The binder covered one face of a helix, a neighbouring strand and a stretch near the C-terminus of a DUF2188 domain-containing protein from Cupriavidus. This surface mixed hydrophobic side chains with charges of both signs.

Target sequence: MVQNRNLHVVYDGTKWAIAEEGIGRVASNLELAKAIAIATSLAVARGILIYVHEKDGCIAKRVDFRGPLDLREKNVP

The starting binder, a nanobody numbered sequentially along its chain: QVQLQESGGGLVQPGGSLRLSCAASGTTLSKNEVGWYRQAPGKERELVASITRRSVIFYAESVEGRFTISRDNVKNTLYLQMNSLKPEDTAMYYCRDENTDSWGQGTQVTVSS

Predicted structure:
């Protein structure tokens, strides 16, 4: 049984954070670019999804890193 | 079977230094993204530092400039050098292998005068 602990890049009113499903906020006080870079690196390693939230909390952008490691690594910085 | 074992925690005065180690078996750290998380009582577990298999390094803003993550691929061991320690660094520190979603049991770091 595989646990998927997808990541959320969320705005807290001042800066950005990364929340891991089932754990909570694992990183905070980030600029958006750094939050995306960290979340991407983690999601590629784990083979999971990222949901990038808008500042207003609406409409999440979904980035999918499921699949073979070599394919999902093509988007790693 | 993946096993991660942290060591090197302890009690230290503010401004002091500690080096944490994470010895790994059942996984090859150089092929994976690995990192350190910490959790203080009453707080969420937070990422402190990570290093990718291509040696790209991330640090939490609160520790950047003071902590250094590294790994020894021969010993299959991850390190965290912690300098200029502050009371707010007090926490249980955990090693995590992101590719296998494996955690160590943790090592306590207490920074107090």
């Amino acid at each position: 049984m595989v646990q998927n602990r997808n990541l959320h890049v969320v705005y807290d009113g001042t800066k950005w954070a990364i929340a891991e499903e089932g754990i909570g906020r694992v990183a905070s006080n980030l600029e958006l670019a750094k939050a995306i870079a960290i979340a991407t690196s983690l999601a590629v390693a784990r083979g999971i999804l990222i949901y990038v939230h808008e500042k207003d909390g609406c409409i999440a952008k979904r980035v999918d890193f499921r699949g073979p490691l070599d394919l999902r690594e093509k988007n790693v910085p | 079977q993946v096993q991660l074992q942290e060591s090197g925690g302890g009690l230290v005065q503010p401004g002091g230094s500690l080096r944490l180690s994470c010895a790994a078996s059942g996984t090859t750290l150089s092929k994976n993204e690995v990192g350190w998380y910490r959790q203080a009582p009453g707080k969420e577990r937070e990422l402190v530092a990570s290093i990718t298999r291509r040696s790209v390094i991330f640090y939490a803003e609160s520790v950047e400039g003071r902590f250094t993550i590294s790994r020894d691929n021969v010993k299959n061991t991850l390190y965290l050098q912690m300098n200029s320690l502050k009371p707010e660094d007090t926490a249980m520190y955990y090693c995590r292998d992101e590719n296998t979603d494996s955690w160590g049991q943790g090592t306590q770091v207490t920074v107090s005068s």

Nothing here was measured; every structure and outcome is a prediction. Each mutant was built on and compared with the baseline, the best design up to that point. Substitutions were always in the binder, and the contact partners named for them belong to the target.

The first mutant had tyrosine in place of Phe58, a CDR2 residue resting on the target's Ile38, and serine in place of CDR3's Thr100, which had no steady partner. The predicted result was improved binding, and both substitutions entered the baseline. Tyr58 kept the Ile38 contact, Ser100 stayed free, and the binder's Glu98 gained packing against Arg46. Neither substitution could be credited separately.

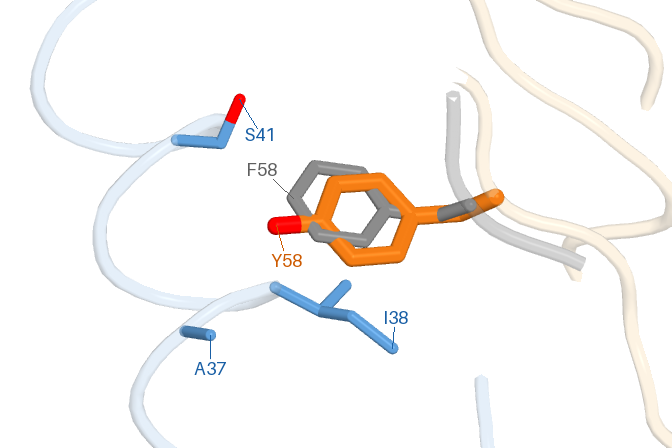
Tyrosine in place of Phe58 near the target's Ala37, Ile38 and Ser41, with the old side chain gray, the new one orange and target residues blue. Throughout, dashed lines are the polar contacts of just the one model drawn; the text counts only contacts that most of the models share.

Next came phenylalanine in place of Arg53, whose CDR2 side chain formed a salt bridge with Glu73, and valine in place of CDR3's Glu98, which lay against Leu42 and paired with Arg46. This mutant plausibly bound far worse, by prediction. No reliable complex emerged, perhaps because two charge pairs vanished together.

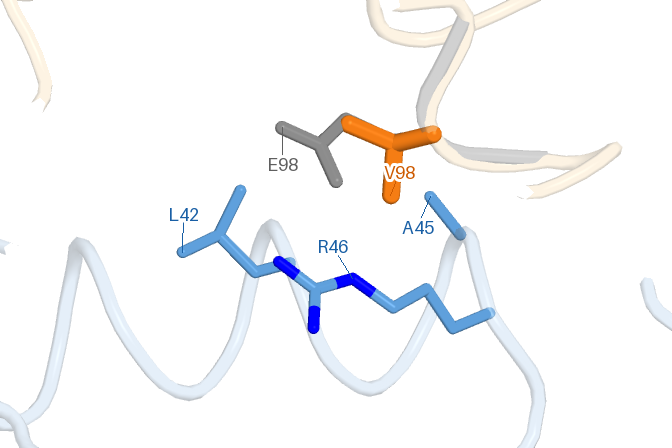
Valine in place of Glu98, overlaid on the baseline pose beside Leu42, Ala45 and Arg46.

Aspartate in place of Glu98, the partner of Arg46, was combined with proline in place of Asn99, which sat against Ala45. Contact with the target was expected to weaken sharply, and the binder's position was uncertain. Aspartate keeps the charge but shortens the reach, while proline constrains the backbone; either might have upset CDR3.

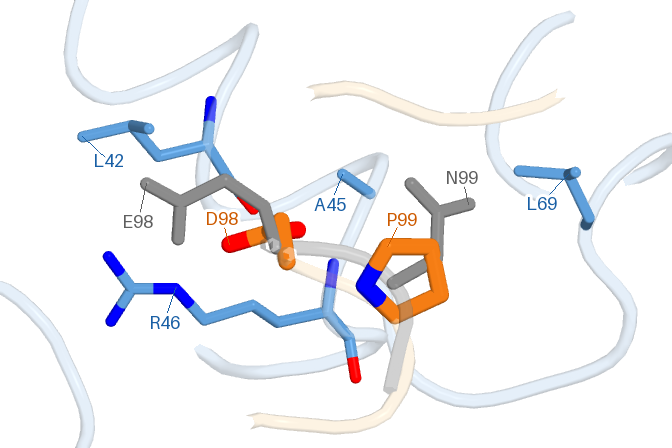
Aspartate in place of Glu98 and proline in place of Asn99, overlaid on the baseline pose near Leu42, Ala45 and Arg46.

Another mutant carried valine in place of CDR1's Glu33, hydrogen-bonded to Ser41, and glycine in place of Ser55, which had no steady contact. Its computed affinity came out ahead, and both substitutions were carried forward. Val33 nestled against Ala45, while Gly55 stayed free. A small nonpolar group may have suited this helix face better than a carboxylate, which is costly to strip of water. The binder's Arg54 lost its salt bridge to Glu73; in the new baseline it bonded to the Val76 backbone, and Tyr58 reached Ala37 as well as Ile38.

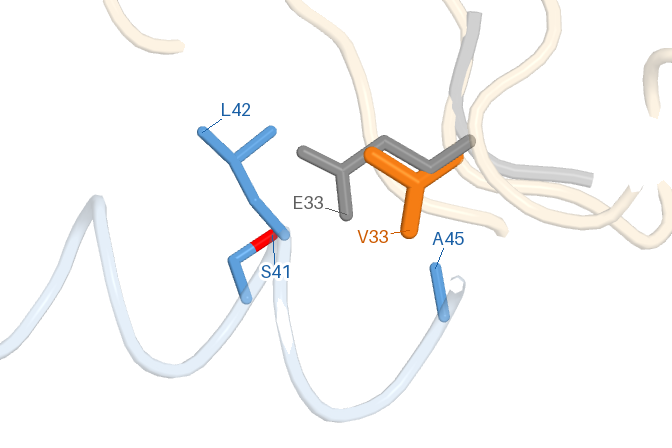
Valine in place of Glu33 beside Ser41, Leu42 and Ala45.

Glutamate in place of Arg53, the partner of Glu73, came with methionine in place of Asn99, the neighbour of Ala45. Modelled binding was far weaker than the baseline's, with no dependable arrangement. Turning a charge pair into two facing acids probably contributed.

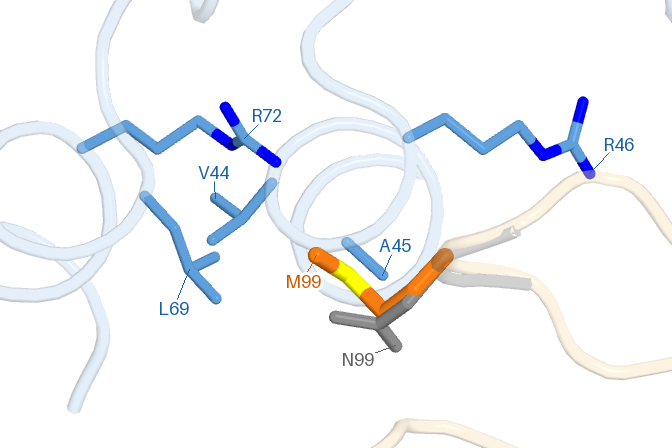
Methionine in place of Asn99, overlaid on the baseline pose near Ala45, Arg46 and Leu69.

Threonine in place of Arg53 and lysine in place of Tyr58 altered the residues meeting Glu73 and the Ala37–Ile38 patch, respectively. The predicted result was a large loss of binding. The complex was unresolved; threonine could not form the salt bridge, and lysine likely made a poor cover for a nonpolar patch.

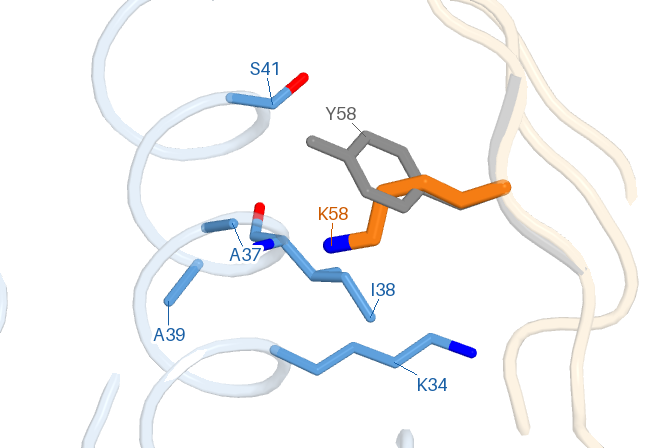
Lysine in place of Tyr58, overlaid on the baseline pose near Lys34, Ala37 and Ile38.

Proline in place of Val33, which touched Ala45, was paired with tyrosine in place of CDR2's Thr52, which grazed Ser41. The mutant was predicted to bind much worse and had no trustworthy placement. Proline may have distorted CDR1, or the ring may have crowded the helix.

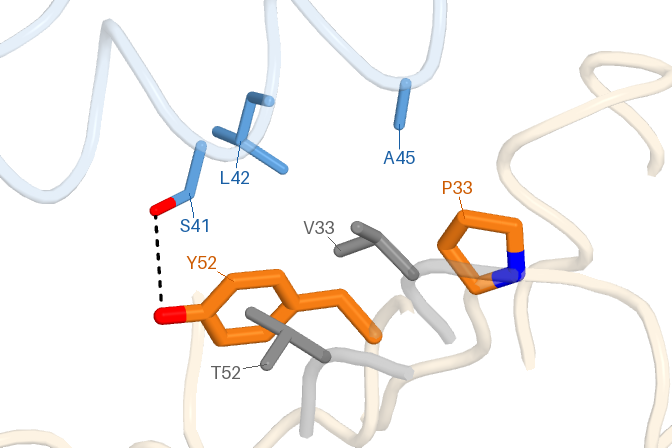
Proline in place of Val33 and tyrosine in place of Thr52 near Ser41, Leu42 and Ala45.

With serine in place of Arg53 and histidine in place of Tyr58, the contacts concerned were again Glu73 and the Ala37–Ile38 patch. Binding was expected to weaken greatly, and no clear pose formed. A smaller, more polar ring, together with the missing charge, may have left CDR2 too little grip.

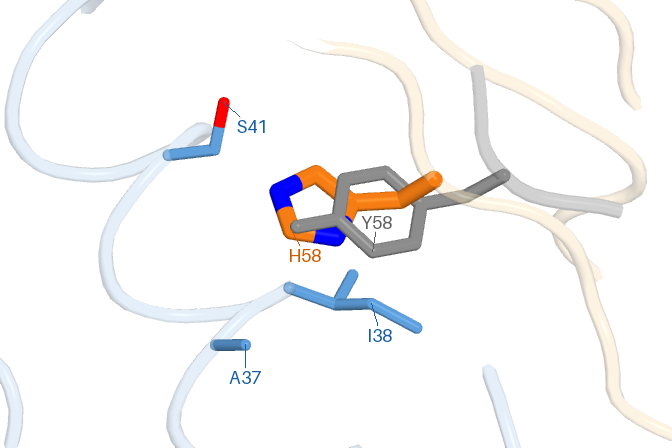
Histidine in place of Tyr58 beside Ala37, Ile38 and Ser41.

Asparagine in place of Arg54, bonded to the Val76 backbone, accompanied aspartate in place of Tyr58, over Ala37 and Ile38. Computed affinity came out far behind. The binder shifted: Asp58 formed a salt bridge with Arg25 and hydrogen bonds with Ser28, while Asn54 brushed Lys34. These polar contacts apparently did not compensate for leaving the original arrangement.

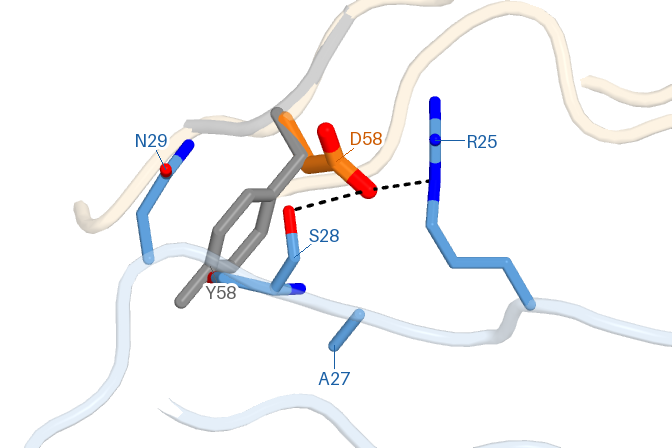
Aspartate in place of Tyr58, with the old binder overlaid on the mutant's pose, near Arg25, Ser28 and Asn29.

Isoleucine went in place of both Val33 and Asn99, which each touched Ala45. Predicted binding was much weaker than the baseline's, without a convincing complex. Two bulkier side chains may have been too much around one alanine.

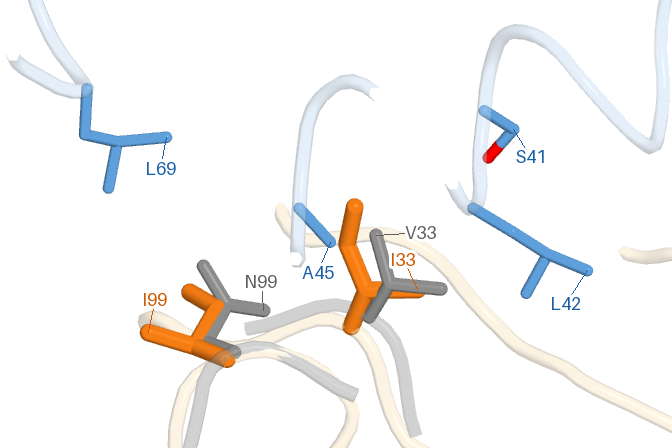
Isoleucine in place of Val33 and Asn99 near Leu42, Ala45 and Leu69.

The next mutant took asparagine in place of Tyr58, on Ala37 and Ile38, and phenylalanine in place of Tyr59, which skimmed Lys34. The modelled result was a loss of binding. Asn58 retained only Ile38 and Phe59 had no steady partner, suggesting that thinner coverage of the helix was costly.

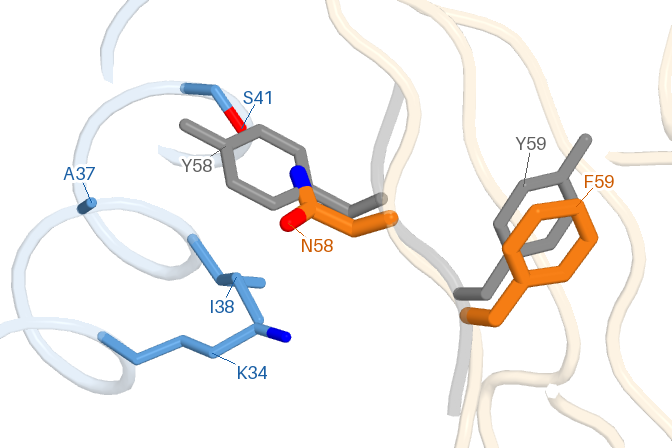
Asparagine in place of Tyr58 and phenylalanine in place of Tyr59 near Lys34, Ala37 and Ile38.

Tyrosine in place of Arg53, which paired with Glu73, was joined by valine in place of Asn99, beside Ala45. By prediction, this mutant bound far worse. Its placement was uncertain, so the missing charge could not be separated from the branched side chain in CDR3.

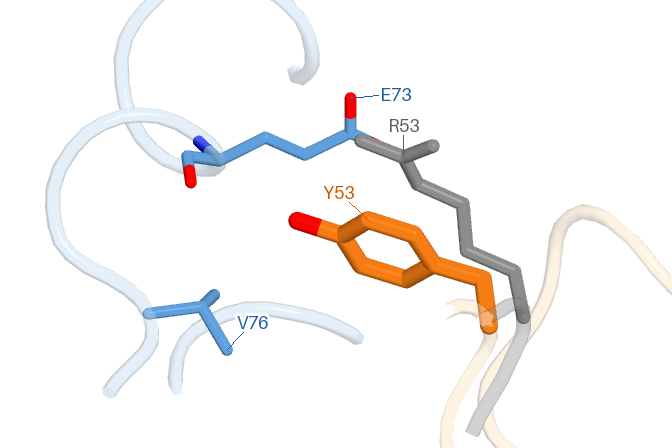
Tyrosine in place of Arg53 near Glu73 and Val76.

Glutamate returned in place of Val33, on Ala45, along with isoleucine in place of Val56, which had no steady contact. Binding was expected to weaken. Glu33 regained its hydrogen bond to Ser41 but gave up Ala45, and Ile56 stayed free. This supported a preference for valine at 33, though neither comparison changed that position alone.

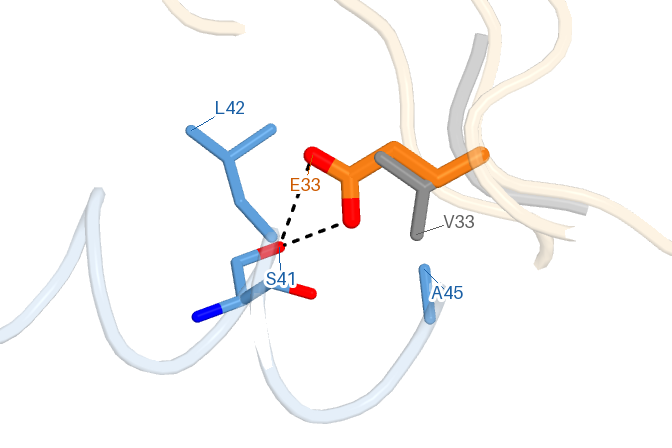
Glutamate in place of Val33 beside Ser41, Leu42 and Ala45.

Isoleucine in place of Val33 and methionine in place of Asn99 again changed both neighbours of Ala45. Computed affinity fell far behind. Both still touched Ala45, and Met99 also reached Leu69, so the contacts did not explain the loss. Crowding was one possibility.

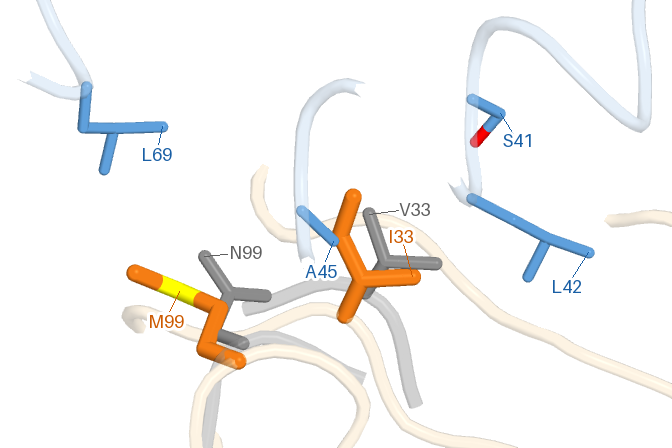
Isoleucine in place of Val33 and methionine in place of Asn99 near Leu42, Ala45 and Leu69.

Tryptophan in place of Tyr58, on Ala37 and Ile38, came with tyrosine in place of CDR3's Arg96, which paired with Glu20 while lying near the like-charged Arg46. Modelled binding was far weaker, and no reliable pose appeared. The larger ring may have fitted poorly, or losing the salt bridge may have outweighed any relief from repulsion.

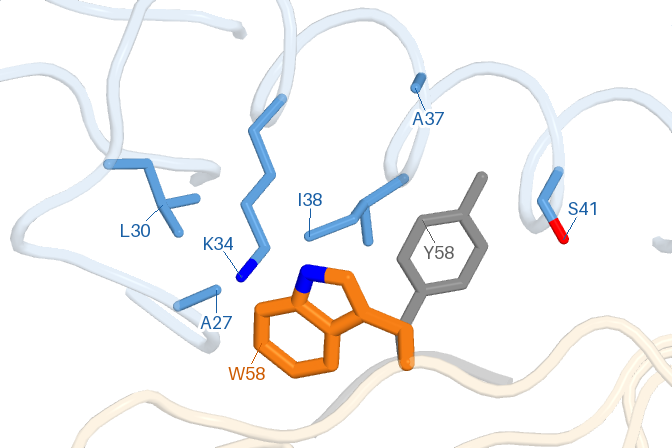
Tryptophan in place of Tyr58, overlaid on the baseline pose near Lys34, Ala37 and Ile38.

Phenylalanine in place of Tyr58, over Ala37 and Ile38, was combined with serine in place of Tyr59, at the edge of Lys34. The predicted result was weaker binding. Phe58 lay against Lys34 and Ile38 but missed Ala37, and Ser59 had no steady partner. Either the lost hydroxyl at 58 or the lost ring at 59 could have mattered.

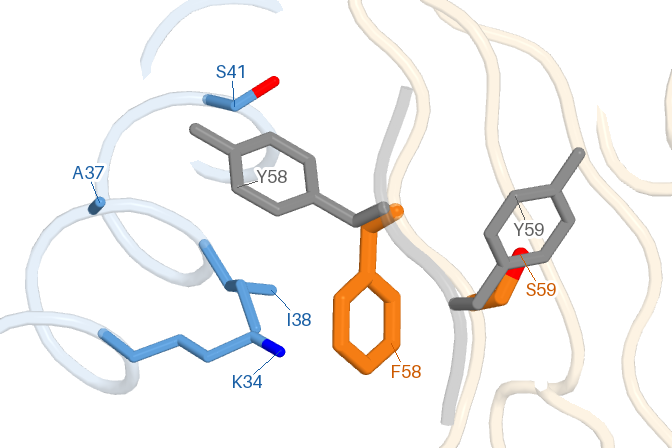
Phenylalanine in place of Tyr58 and serine in place of Tyr59 near Lys34, Ala37 and Ile38.

Leucine in place of Tyr59, which lightly met Lys34, accompanied glycine in place of Arg96, the partner of Glu20. The mutant was predicted to bind much worse and could not be placed reliably. Removing the salt bridge and loosening the base of CDR3 were plausible causes.

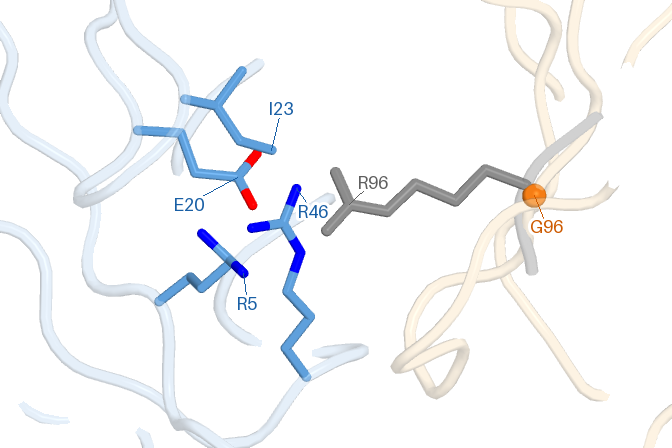
Glycine in place of Arg96, overlaid on the baseline pose near Arg5, Glu20 and Arg46.

Isoleucine in place of Arg53 and lysine in place of Arg54 changed the residues holding Glu73 and the Val76 backbone. Contact was expected to weaken. Ile53 only brushed Glu73, and Lys54 skimmed Val76 and Pro77. The loss was milder than in other mutants lacking Arg53, so its salt bridge seemed helpful but not indispensable for docking.

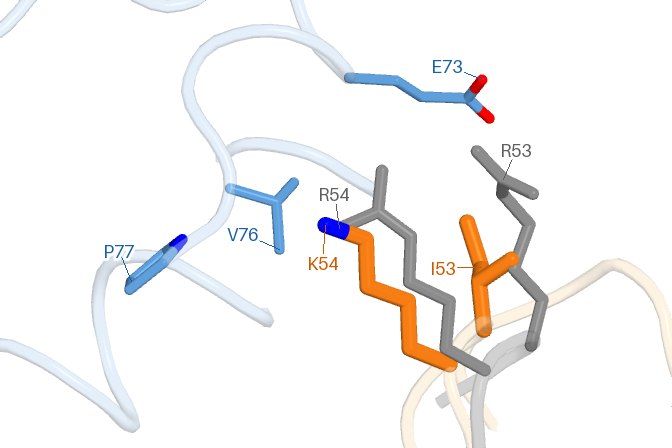
Isoleucine in place of Arg53 and lysine in place of Arg54 near Glu73, Val76 and Pro77.

Alanine in place of Asn99, against Ala45, was paired with glutamine in place of Asp101, which grazed Arg5. Computed affinity came out behind. Ala99 scarcely reached Ala45, and Gln101 settled against Arg46. Reduced packing, or the removal of an acid near two target arginines, may have been responsible.

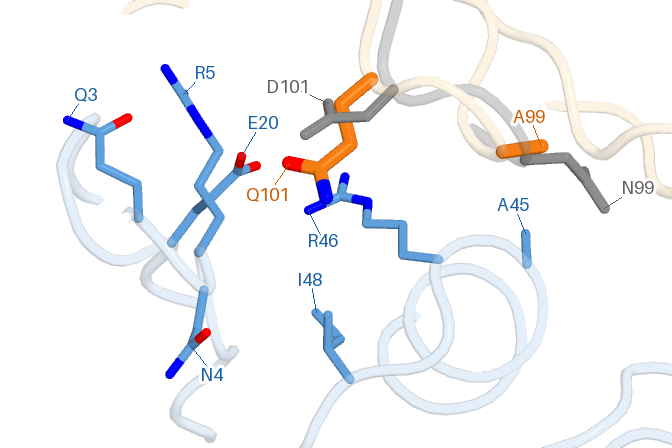
Alanine in place of Asn99 and glutamine in place of Asp101 near Arg5, Ala45 and Arg46.

The best design overall was the fourth mutant, carrying Val33, Gly55, Tyr58 and Ser100. It had a confidently modelled interface and was predicted to bind far better than the starting nanobody.

Final sequence: QVQLQESGGGLVQPGGSLRLSCAASGTTLSKNVVGWYRQAPGKERELVASITRRGVIYYAESVEGRFTISRDNVKNTLYLQMNSLKPEDTAMYYCRDENSDSWGQGTQVTVSS

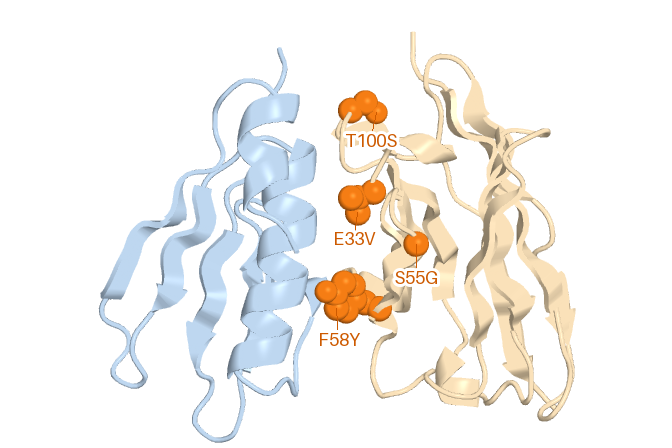
The whole final complex, with the target pale blue, the binder pale orange and side chains differing from the start as orange spheres.

Because substitutions always came in pairs, preferences at single positions remained inferences. Along the target's helix, the predictions favored a compact hydrophobic valine at binder position 33 and asparagine at 99, both against Ala45, with tyrosine at 58 covering Ala37 and Ile38. Around these they favored complementary charges: the binder's Arg53 for Glu73, Arg96 for Glu20 and Glu98 for Arg46, with Arg54 bonding to the Val76 backbone. The binder's framework residues Tyr37, Glu44, Leu47 and Glu61 held the target from Gly24 to Val26 and at Asn29, but were never varied. The predictions argued against breaking those three salt bridges, placing a charge or a smaller polar group at 58, and putting proline or extra bulk around the target's Ala45.